Minibinder mutants against an AB hydrolase-1 domain-containing protein

Target sequence: MIPVEKLVLVDAAGLKQDKPIPDLNPSSLAGMRAVLEAVYYDTSWLSEDVLRKIFTDKLAAKDGYTVRSILSNPGLGAERLDGRLANVKVPTLVVWGKQDKLLPISSGERYAAGITGAKLVSFDKCGHVPAVEKTAEFLAAVTAFLGGGAGH

Starting binder sequence: DDDDDDDAFLIIFDIEDDDGKRRRVVIAVSLLPAASAVGLSFSEEFRKKYQSVAEQLVSNLKEQEKSNPSISIVAKVVSPSFSELDDYLFS

The two are predicted to dock like this:
């Protein structure tokens, strides 16, 4: 077994949520738009034509089983790490989009508070996917952390 | 092997120093809700993006380790279950 020396948590599930997670398997264009607006901060690319294509591709893919599996075991998945954060003993970086509407930044704050020595880095104008919406900033923060403080 | 419940993407960095010592860095990225909502083709685009991010991180780390050019860094993107994630966090 290769020992884990460092952990990075990026808008990560695993903690109990105060609000229900939105319906991730919508049956309408309006529902699909709501999901995409919950994931992304910047939806300026989401024209009606793009939305229709995404929704059509979703229906053709028939990928609802994965979402239903999550909904079938929400307590197991959603709360796996609650009460266990003190057991994480490796240096940990927590990265979060400030406008994440799927998993609010309060979850990132809980990770940083519960994991000894963990630091929270957050990005403005960023939703659920910092590696996508703030790629340069994400790479910089993670690279500095992974360098083991080589730059400090 | 009946794990259909992908709750996160992980970027795993396995690092081997020139003395053969190995260590691992785990990056847990939650993509599952977005992937499920938009179907397979969007999920494939996310996987490609995270692979590109992983490759850029390898390049950045090798640049920082110029004084140790024989260091080996292997990155992979995996989609573990919550059970497997627990092993990474508490092992």
């Amino acid at each position: 077994m290769i020992p884990v020396e460092k952990l990075v948590l990026v808008d990560a599930a695993g903690l109990k949520q105060d609000k229900p997670i939105p319906d991730l398997n919508p049956s309408s264009l309006a529902g699909m738009r709501a999901v995409l607006e919950a994931v992304y901060y910047d939806t300026s690319w989401l024209s009606e034509d793009v939305l229709r294509k995404i929704f059509t591709d979703k229906l053709a893919a028939k990928d609802g089983y994965t979402v239903r599996s999550i909904l079938s075991n929400p307590g197991l998945g959603a709360e796996r790490l609650d009460g266990r954060l003190a057991n994480v003993k490796v240096p940990t970086l927590v990265v979060w989009g400030k406008q994440d509407k799927l998993l609010p930044i309060s979850s990132g704050e809980r990770y940083a508070a519960g994991i000894t020595g963990a630091k929270l880095v957050s990005f403005d104008k960023c939703g659920h996917v910092p590696a996508v919406e703030k790629t340069a900033e994400f790479l910089a923060a993670v690279t500095a952390f992974l360098g083991g403080g080589a730059g400090h | 092997d009946d794990d259909d419940d992908d709750d996160a993407f992980l970027i795993i960095f396995d690092i081997e120093d020139d003395d053969g010592k190995r260590r691992r860095v785990v990056i847990a990225v939650s993509l599952l809700p977005a992937a499920s909502a938009v179907g397979l083709s969007f999920s494939e685009e996310f996987r490609k993006k995270y692979q590109s991010v992983a490759e850029q991180l390898v390049s950045n780390l090798k640049e920082q380790e110029k004084s140790n050019p024989s260091i080996s860094i292997v990155a992979k993107v995996v989609s573990p279950s919550f059970s497997e994630l627990d092993d990474y966090l508490f092992s």

All structures and binding outcomes here came from computed predictions of the interface, and none was measured.

1. Mutant S36R+L40R+Q64I+S70G changed binder S36 (helix 1), which lay against target V67, L40 (helix 2), against target A61, Q64 (helix 2), grazing target T143 and G147, and the non-contacting loop residue S70. It seemed, in the prediction, to bind more strongly than the start, and became the baseline. R36 added a backbone hydrogen bond with target K58, I64 settled on target G147, and R40 made only glancing contact. Either new contact may have helped.

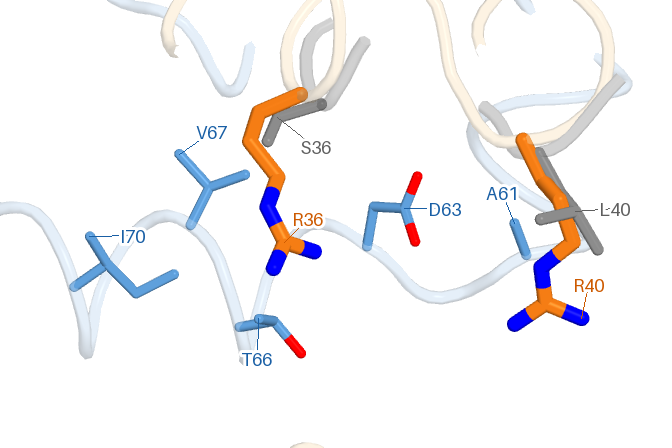
Binder S36R and L40R with target A61, D63, T66, V67 and I70; old side chains are gray, new ones orange and target residues blue. The close-ups each come from a single predicted structure, whose polar contacts are dashed; the text goes by what most predictions agree on, which may be fewer bonds.

2. V29W+L32M+A37Q replaced binder V29 (strand 2), which rested on target V10, loop residue L32, without a steady partner, and A37 (helix 1), on target V35. This mutant was predicted to be a far weaker binder than the baseline. W29 additionally reached target F138, M32 met target V129, and Q37 hydrogen-bonded to the backbone of target L24 and N25. These gains did not explain the loss, though tryptophan may have crowded the strand.

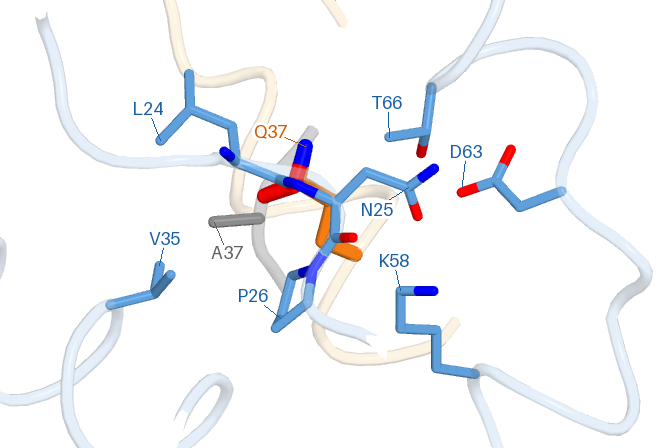
Binder A37Q with target L24, N25, P26 and V35.

3. V26Y+R36Y+F82V altered binder V26 (strand 2), which paired with the target's strand and touched its V4 and L7, R36, at target K58 and V67, and F82 (helix 3), covering target L76, G77 and R80. With these replacements, the target was expected to find the binder a much looser partner. Y26 kept the pairing but lost L7, Y36 traded V67 for target L24, and V82 retained only L76. Poorer nonpolar packing was a plausible cause.

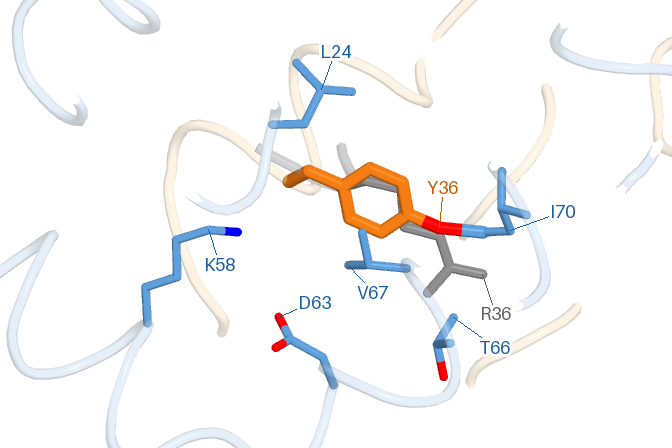
Binder R36Y with target L24, K58 and V67.

4. R23N+P33T+G39Y+K49T changed binder R23 (strand 2), salt-bridged to target E5, and K49 (helix 2), which touched target V132 and hydrogen-bonded to T135. In the binder's loops, P33 lay on target L24 and L102, and G39 brushed target K58 and D63. The set was computed to be highly unfavorable for binding. The salt bridge and hydrogen bond disappeared, probably because the shorter, uncharged side chains could not supply them. T33 shifted to target I70, and Y39 found no partner.

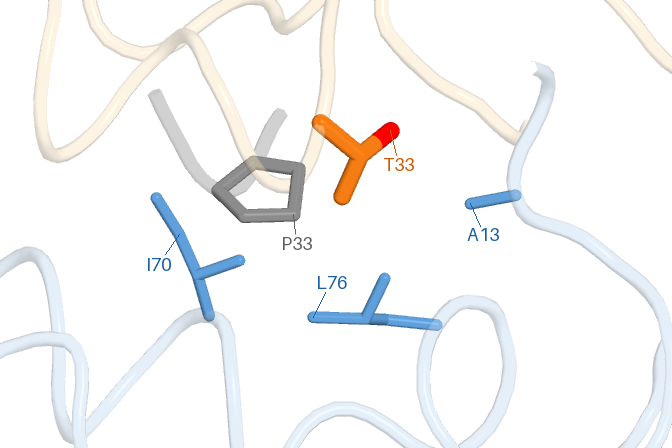
Binder P33T with target A13, I70 and L76, the old binder overlaid on the new pose.

5. R22D+P33I+A34F+F90D replaced binder R22 (strand 2), on target I2, P33, on target L24 and L102, A34 (helix 1), at the interface's fringe, and F90 (helix 3), against target L81, R84 and N87. The mutant was predicted to be affinity-lowering. D22 kept I2 and F34 reached target V35 and V39, but I33 lost contact. D90 formed a salt bridge with R84, perhaps a poor exchange for the ring's broad packing.

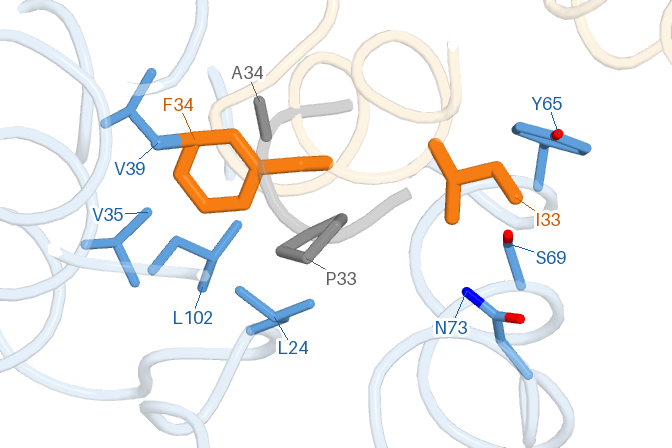
Binder A34F and P33I with target L24, V35, V39 and L102.

6. P33S+R36G+F82L shrank binder P33, on target L24 and L102, R36, at target K58 and V67, and F82, over target L76, G77 and R80. The model suggested that this mutant bound less strongly than the baseline. All three new residues merely skimmed the target. Lost packing was the likely reason, and glycine may also have loosened binder helix 1.

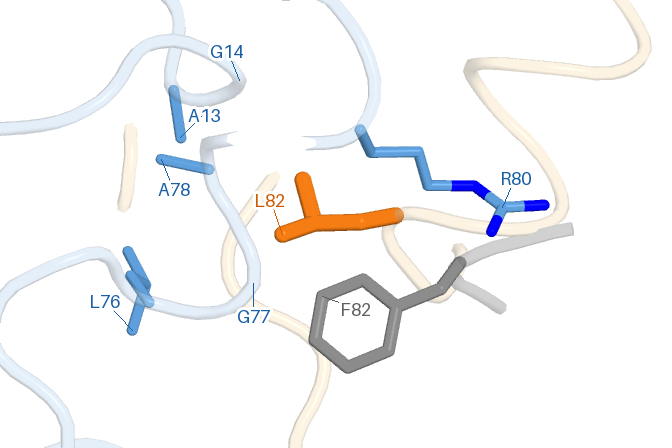
Binder F82L with target L76, G77 and R80, the old binder overlaid on the new pose.

7. K21D+P33V+V74T+F82M changed the non-contacting binder residues K21 (strand 2) and V74 (strand 3), along with P33, on target L24 and L102, and F82, on target L76, G77 and R80. Its predicted binding was essentially no different from the baseline's, and the baseline stayed. V33 kept L102 and M82 kept G77, while D21 and T74 touched nothing. Retaining part of each nonpolar contact apparently sufficed.

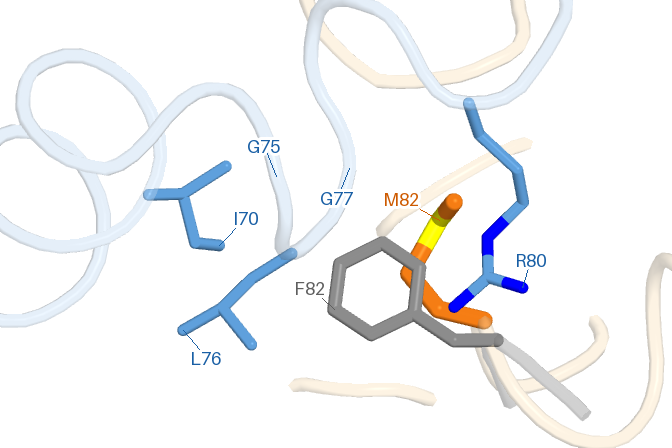
Binder F82M with target L76, G77 and R80.

8. D1S+V25I+V38I+S91Q altered binder V25 (strand 2), against target E5, K6 and L146, and V38 (helix 1), on target L36. At the binder's ends, D1 was free and S91 grazed target M1. The target was expected to find this mutant a tighter partner, and it became the baseline. I25 kept K6 and L146, I38 extended to target Y40, and Q91 lay on target P3 and V4. Binder I64 also reached L146. Slightly larger side chains plausibly filled gaps, though no replacement was tested alone.

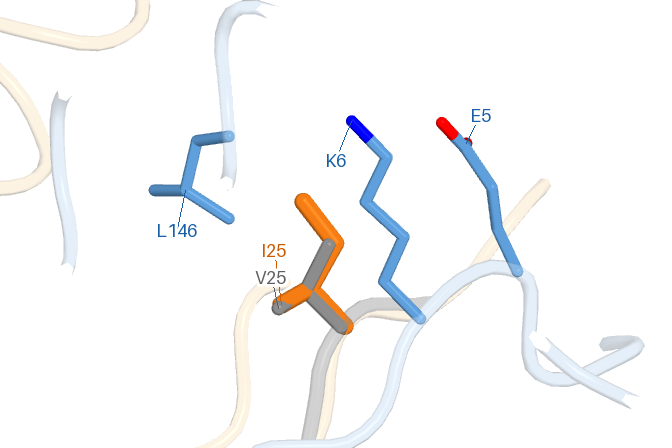
Binder V25I with target E5, K6 and L146.

9. R23Q+R24F+D86E replaced binder R23, salt-bridged to target E5, and D86 (helix 3), salt-bridged to target R84. Binder R24 (strand 2) had rested on target I2 and V4 and paired with the backbone of P3 and E5. The combination was modelled as strongly unfavorable for binding. Q23 lost contact and F24 lost the pairing, while binder D14 and R22 let go of I2. E86 bridged both target R80 and R84, so the likelier cause was release of the target's N-terminal segment.

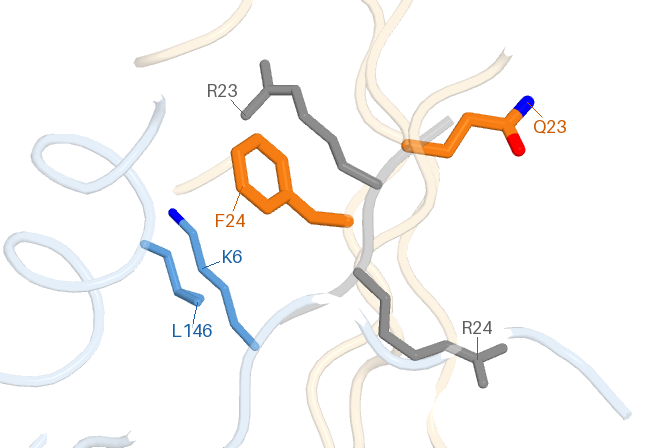
Binder R24F and R23Q with target K6 and L146, the old binder overlaid on the new pose.

10. A35P+F42E+D86E changed binder A35 (helix 1), which had no steady partner, F42 (helix 2), on target I54, and D86, paired with target R84. The mutant was predicted to be affinity-enhancing and became the baseline. E42 still touched I54, P35 made no contact, and E86 bridged target R80 as well as R84. Binder L32, P33 and F82 gained target L102, L76 and G14, respectively. Glutamate's longer reach probably suited the arginine pair, and proline may have steadied the start of helix 1.

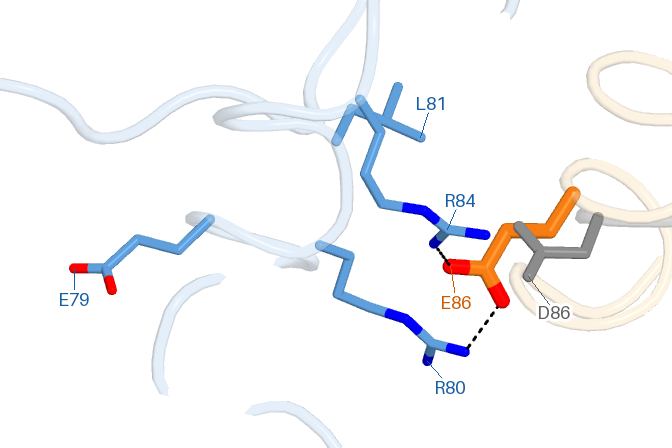
Binder D86E with target R80 and R84.

11. D6S+R22V+R24Y+R36W replaced binder D6 (loop), grazing target S69, R22, on target I2, R24, on target I2 and V4, and R36, by then on target T66. In the prediction it seemed to bind far less strongly than the baseline. S6 lost contact, V22 left I2, and Y24 kept the backbone pairing but traded V4 for target P3. W36 spread over target L24, D63 and I70. Removing three arginines may have weakened attraction to acidic target residues such as E5 and D63.

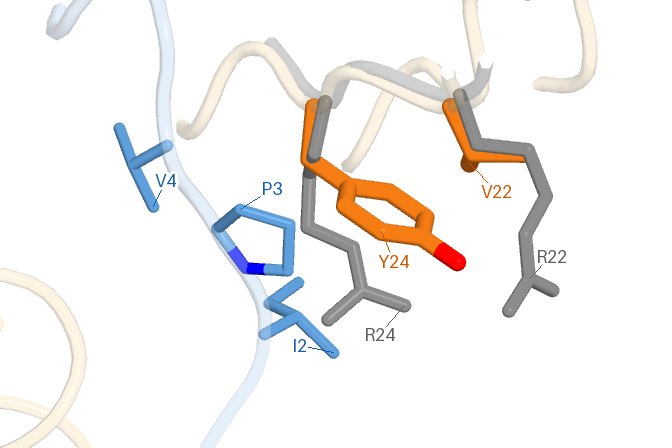
Binder R24Y and R22V with target I2, P3 and V4.

12. V29I+A34S+L89I altered binder V29, on target V10, the non-contacting A34, and L89 (helix 3), against target L7 and L81. This mutant was computed to be a weaker binder than the baseline. I29 stayed on V10, S34 brushed target I70, and I89 kept L7 but lost L81. The contacts gave no clear cause, though extra bulk at 29 or altered branching at 89 could have disturbed the fit.

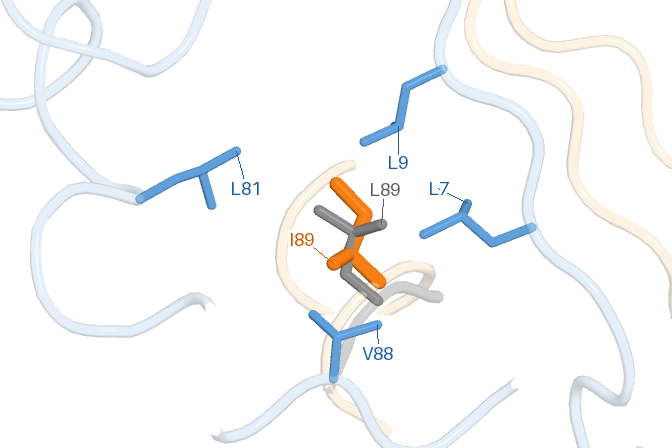
Binder L89I with target L7, L9, L81 and V88.

13. R24E+R36H+E42R+E86K changed binder R24, on target I2 and V4, R36, on target T66, E42, on target I54, and E86, bridging target R80 and R84. The target was expected to find it a much looser partner. H36 and R42 kept their neighbors, but E24 lost V4, and K86 put a positive charge beside R84. Exchanging salt bridges for repulsion probably contributed.

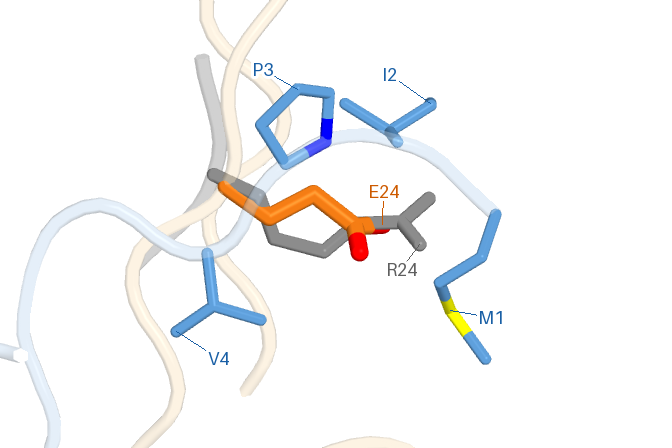
Binder R24E with target M1, I2, P3 and V4.

14. R36Q+Q56V+E86D+Y88L replaced binder R36, on target T66, Q56 (helix 2), on target L139, E86, bridging target R80 and R84, and Y88 (helix 3), on target V4. The set was predicted to be unfavorable for binding. V56 kept L139 and D86 kept both salt bridges, whereas Q36 and L88 made only fleeting contacts. Weaker packing at those two positions was thus a likelier explanation than charge at 86.

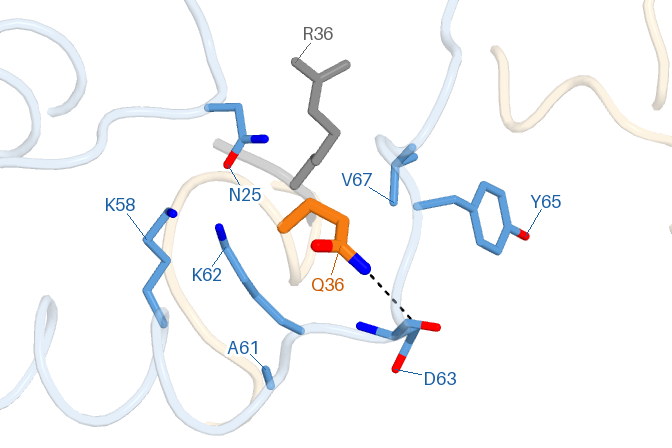
Binder R36Q with target K58, D63, Y65 and V67.

15. A8F+A34S+L89I changed the non-contacting binder residues A8 (loop) and A34, plus L89, against target L7 and L81. The mutant was modelled as roughly affinity-preserving and was not carried forward. F8 touched nothing, S34 grazed target V67, and I89 exchanged L81 for target V88. Because mutant 12 shared A34S+L89I, its loss probably came from V29I, unless A8F compensated here.

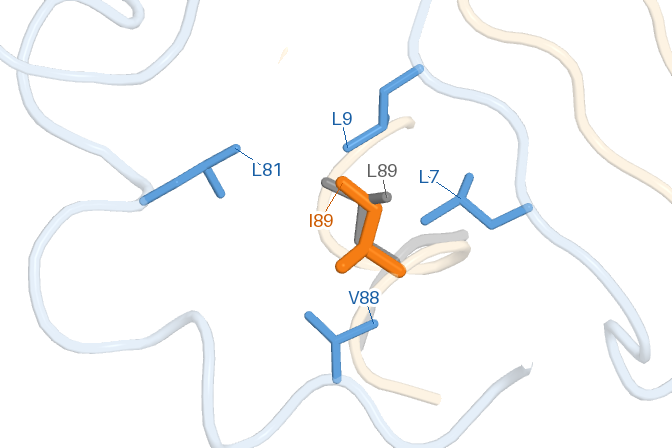
Binder L89I with target L7, L81 and V88.

16. V26W+S30F+Q91Y altered binder V26, on target V4 and L7, S30 (strand 2), skimming target V10 and H128, and Q91, which lay on target P3 and V4 and hydrogen-bonded to the V4 backbone. The model suggested that it bound far less strongly than the baseline. W26 kept its contacts and F30 gained target A12, A13 and H128, but Y91 lost its hold. Binder R24 also left V4, so the added bulk may have displaced the target's N-terminal segment.

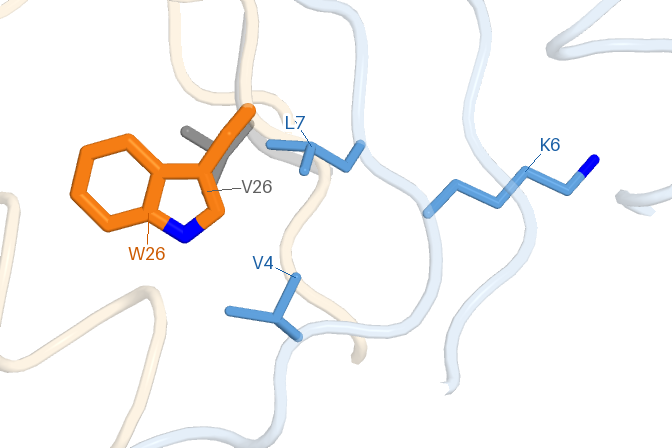
Binder V26W with target V4, K6 and L7.

The best design was mutant 10, carrying S36R+L40R+Q64I+S70G, D1S+V25I+V38I+S91Q and A35P+F42E+D86E. It was predicted to bind far better than the start, with a confidently modelled interface.

Final binder sequence: SDDDDDDAFLIIFDIEDDDGKRRRIVIAVSLLPAPRAIGRSESEEFRKKYQSVAEQLVSNLKEIEKSNPGISIVAKVVSPSFSELEDYLFQ

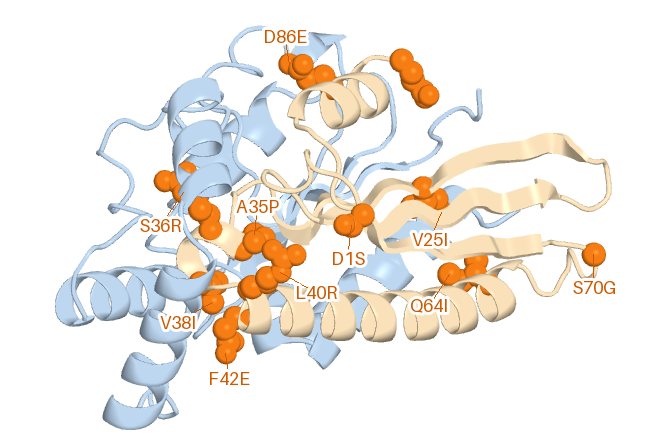
The final complex, with the target pale blue, the binder pale orange and side chains differing from the start as orange spheres.

The predictions favored a binder strand paired with target P3 to V10, with arginines at binder 22 to 24, isoleucine at 25 and compact valines at 26 and 29. Binder helix 2 presented nonpolar F46, V53, L57, L61 and I64 to the target surface from V132 to G147, with K49 and N60 hydrogen-bonding to target T135 and T143. Helix 3 was best with an acid at 86 facing target R80 and R84, and large nonpolar residues at 82, 89 and 90 around target L81. Binder I38 on target L36, R36 and Q91 completed the favored set.

Since replacements always came in groups, the cautions were inferences. The predictions disfavored mutants that added aromatic bulk to binder strand 2, removed R23, R24 or R36, shortened K49, or placed a positive charge at 86.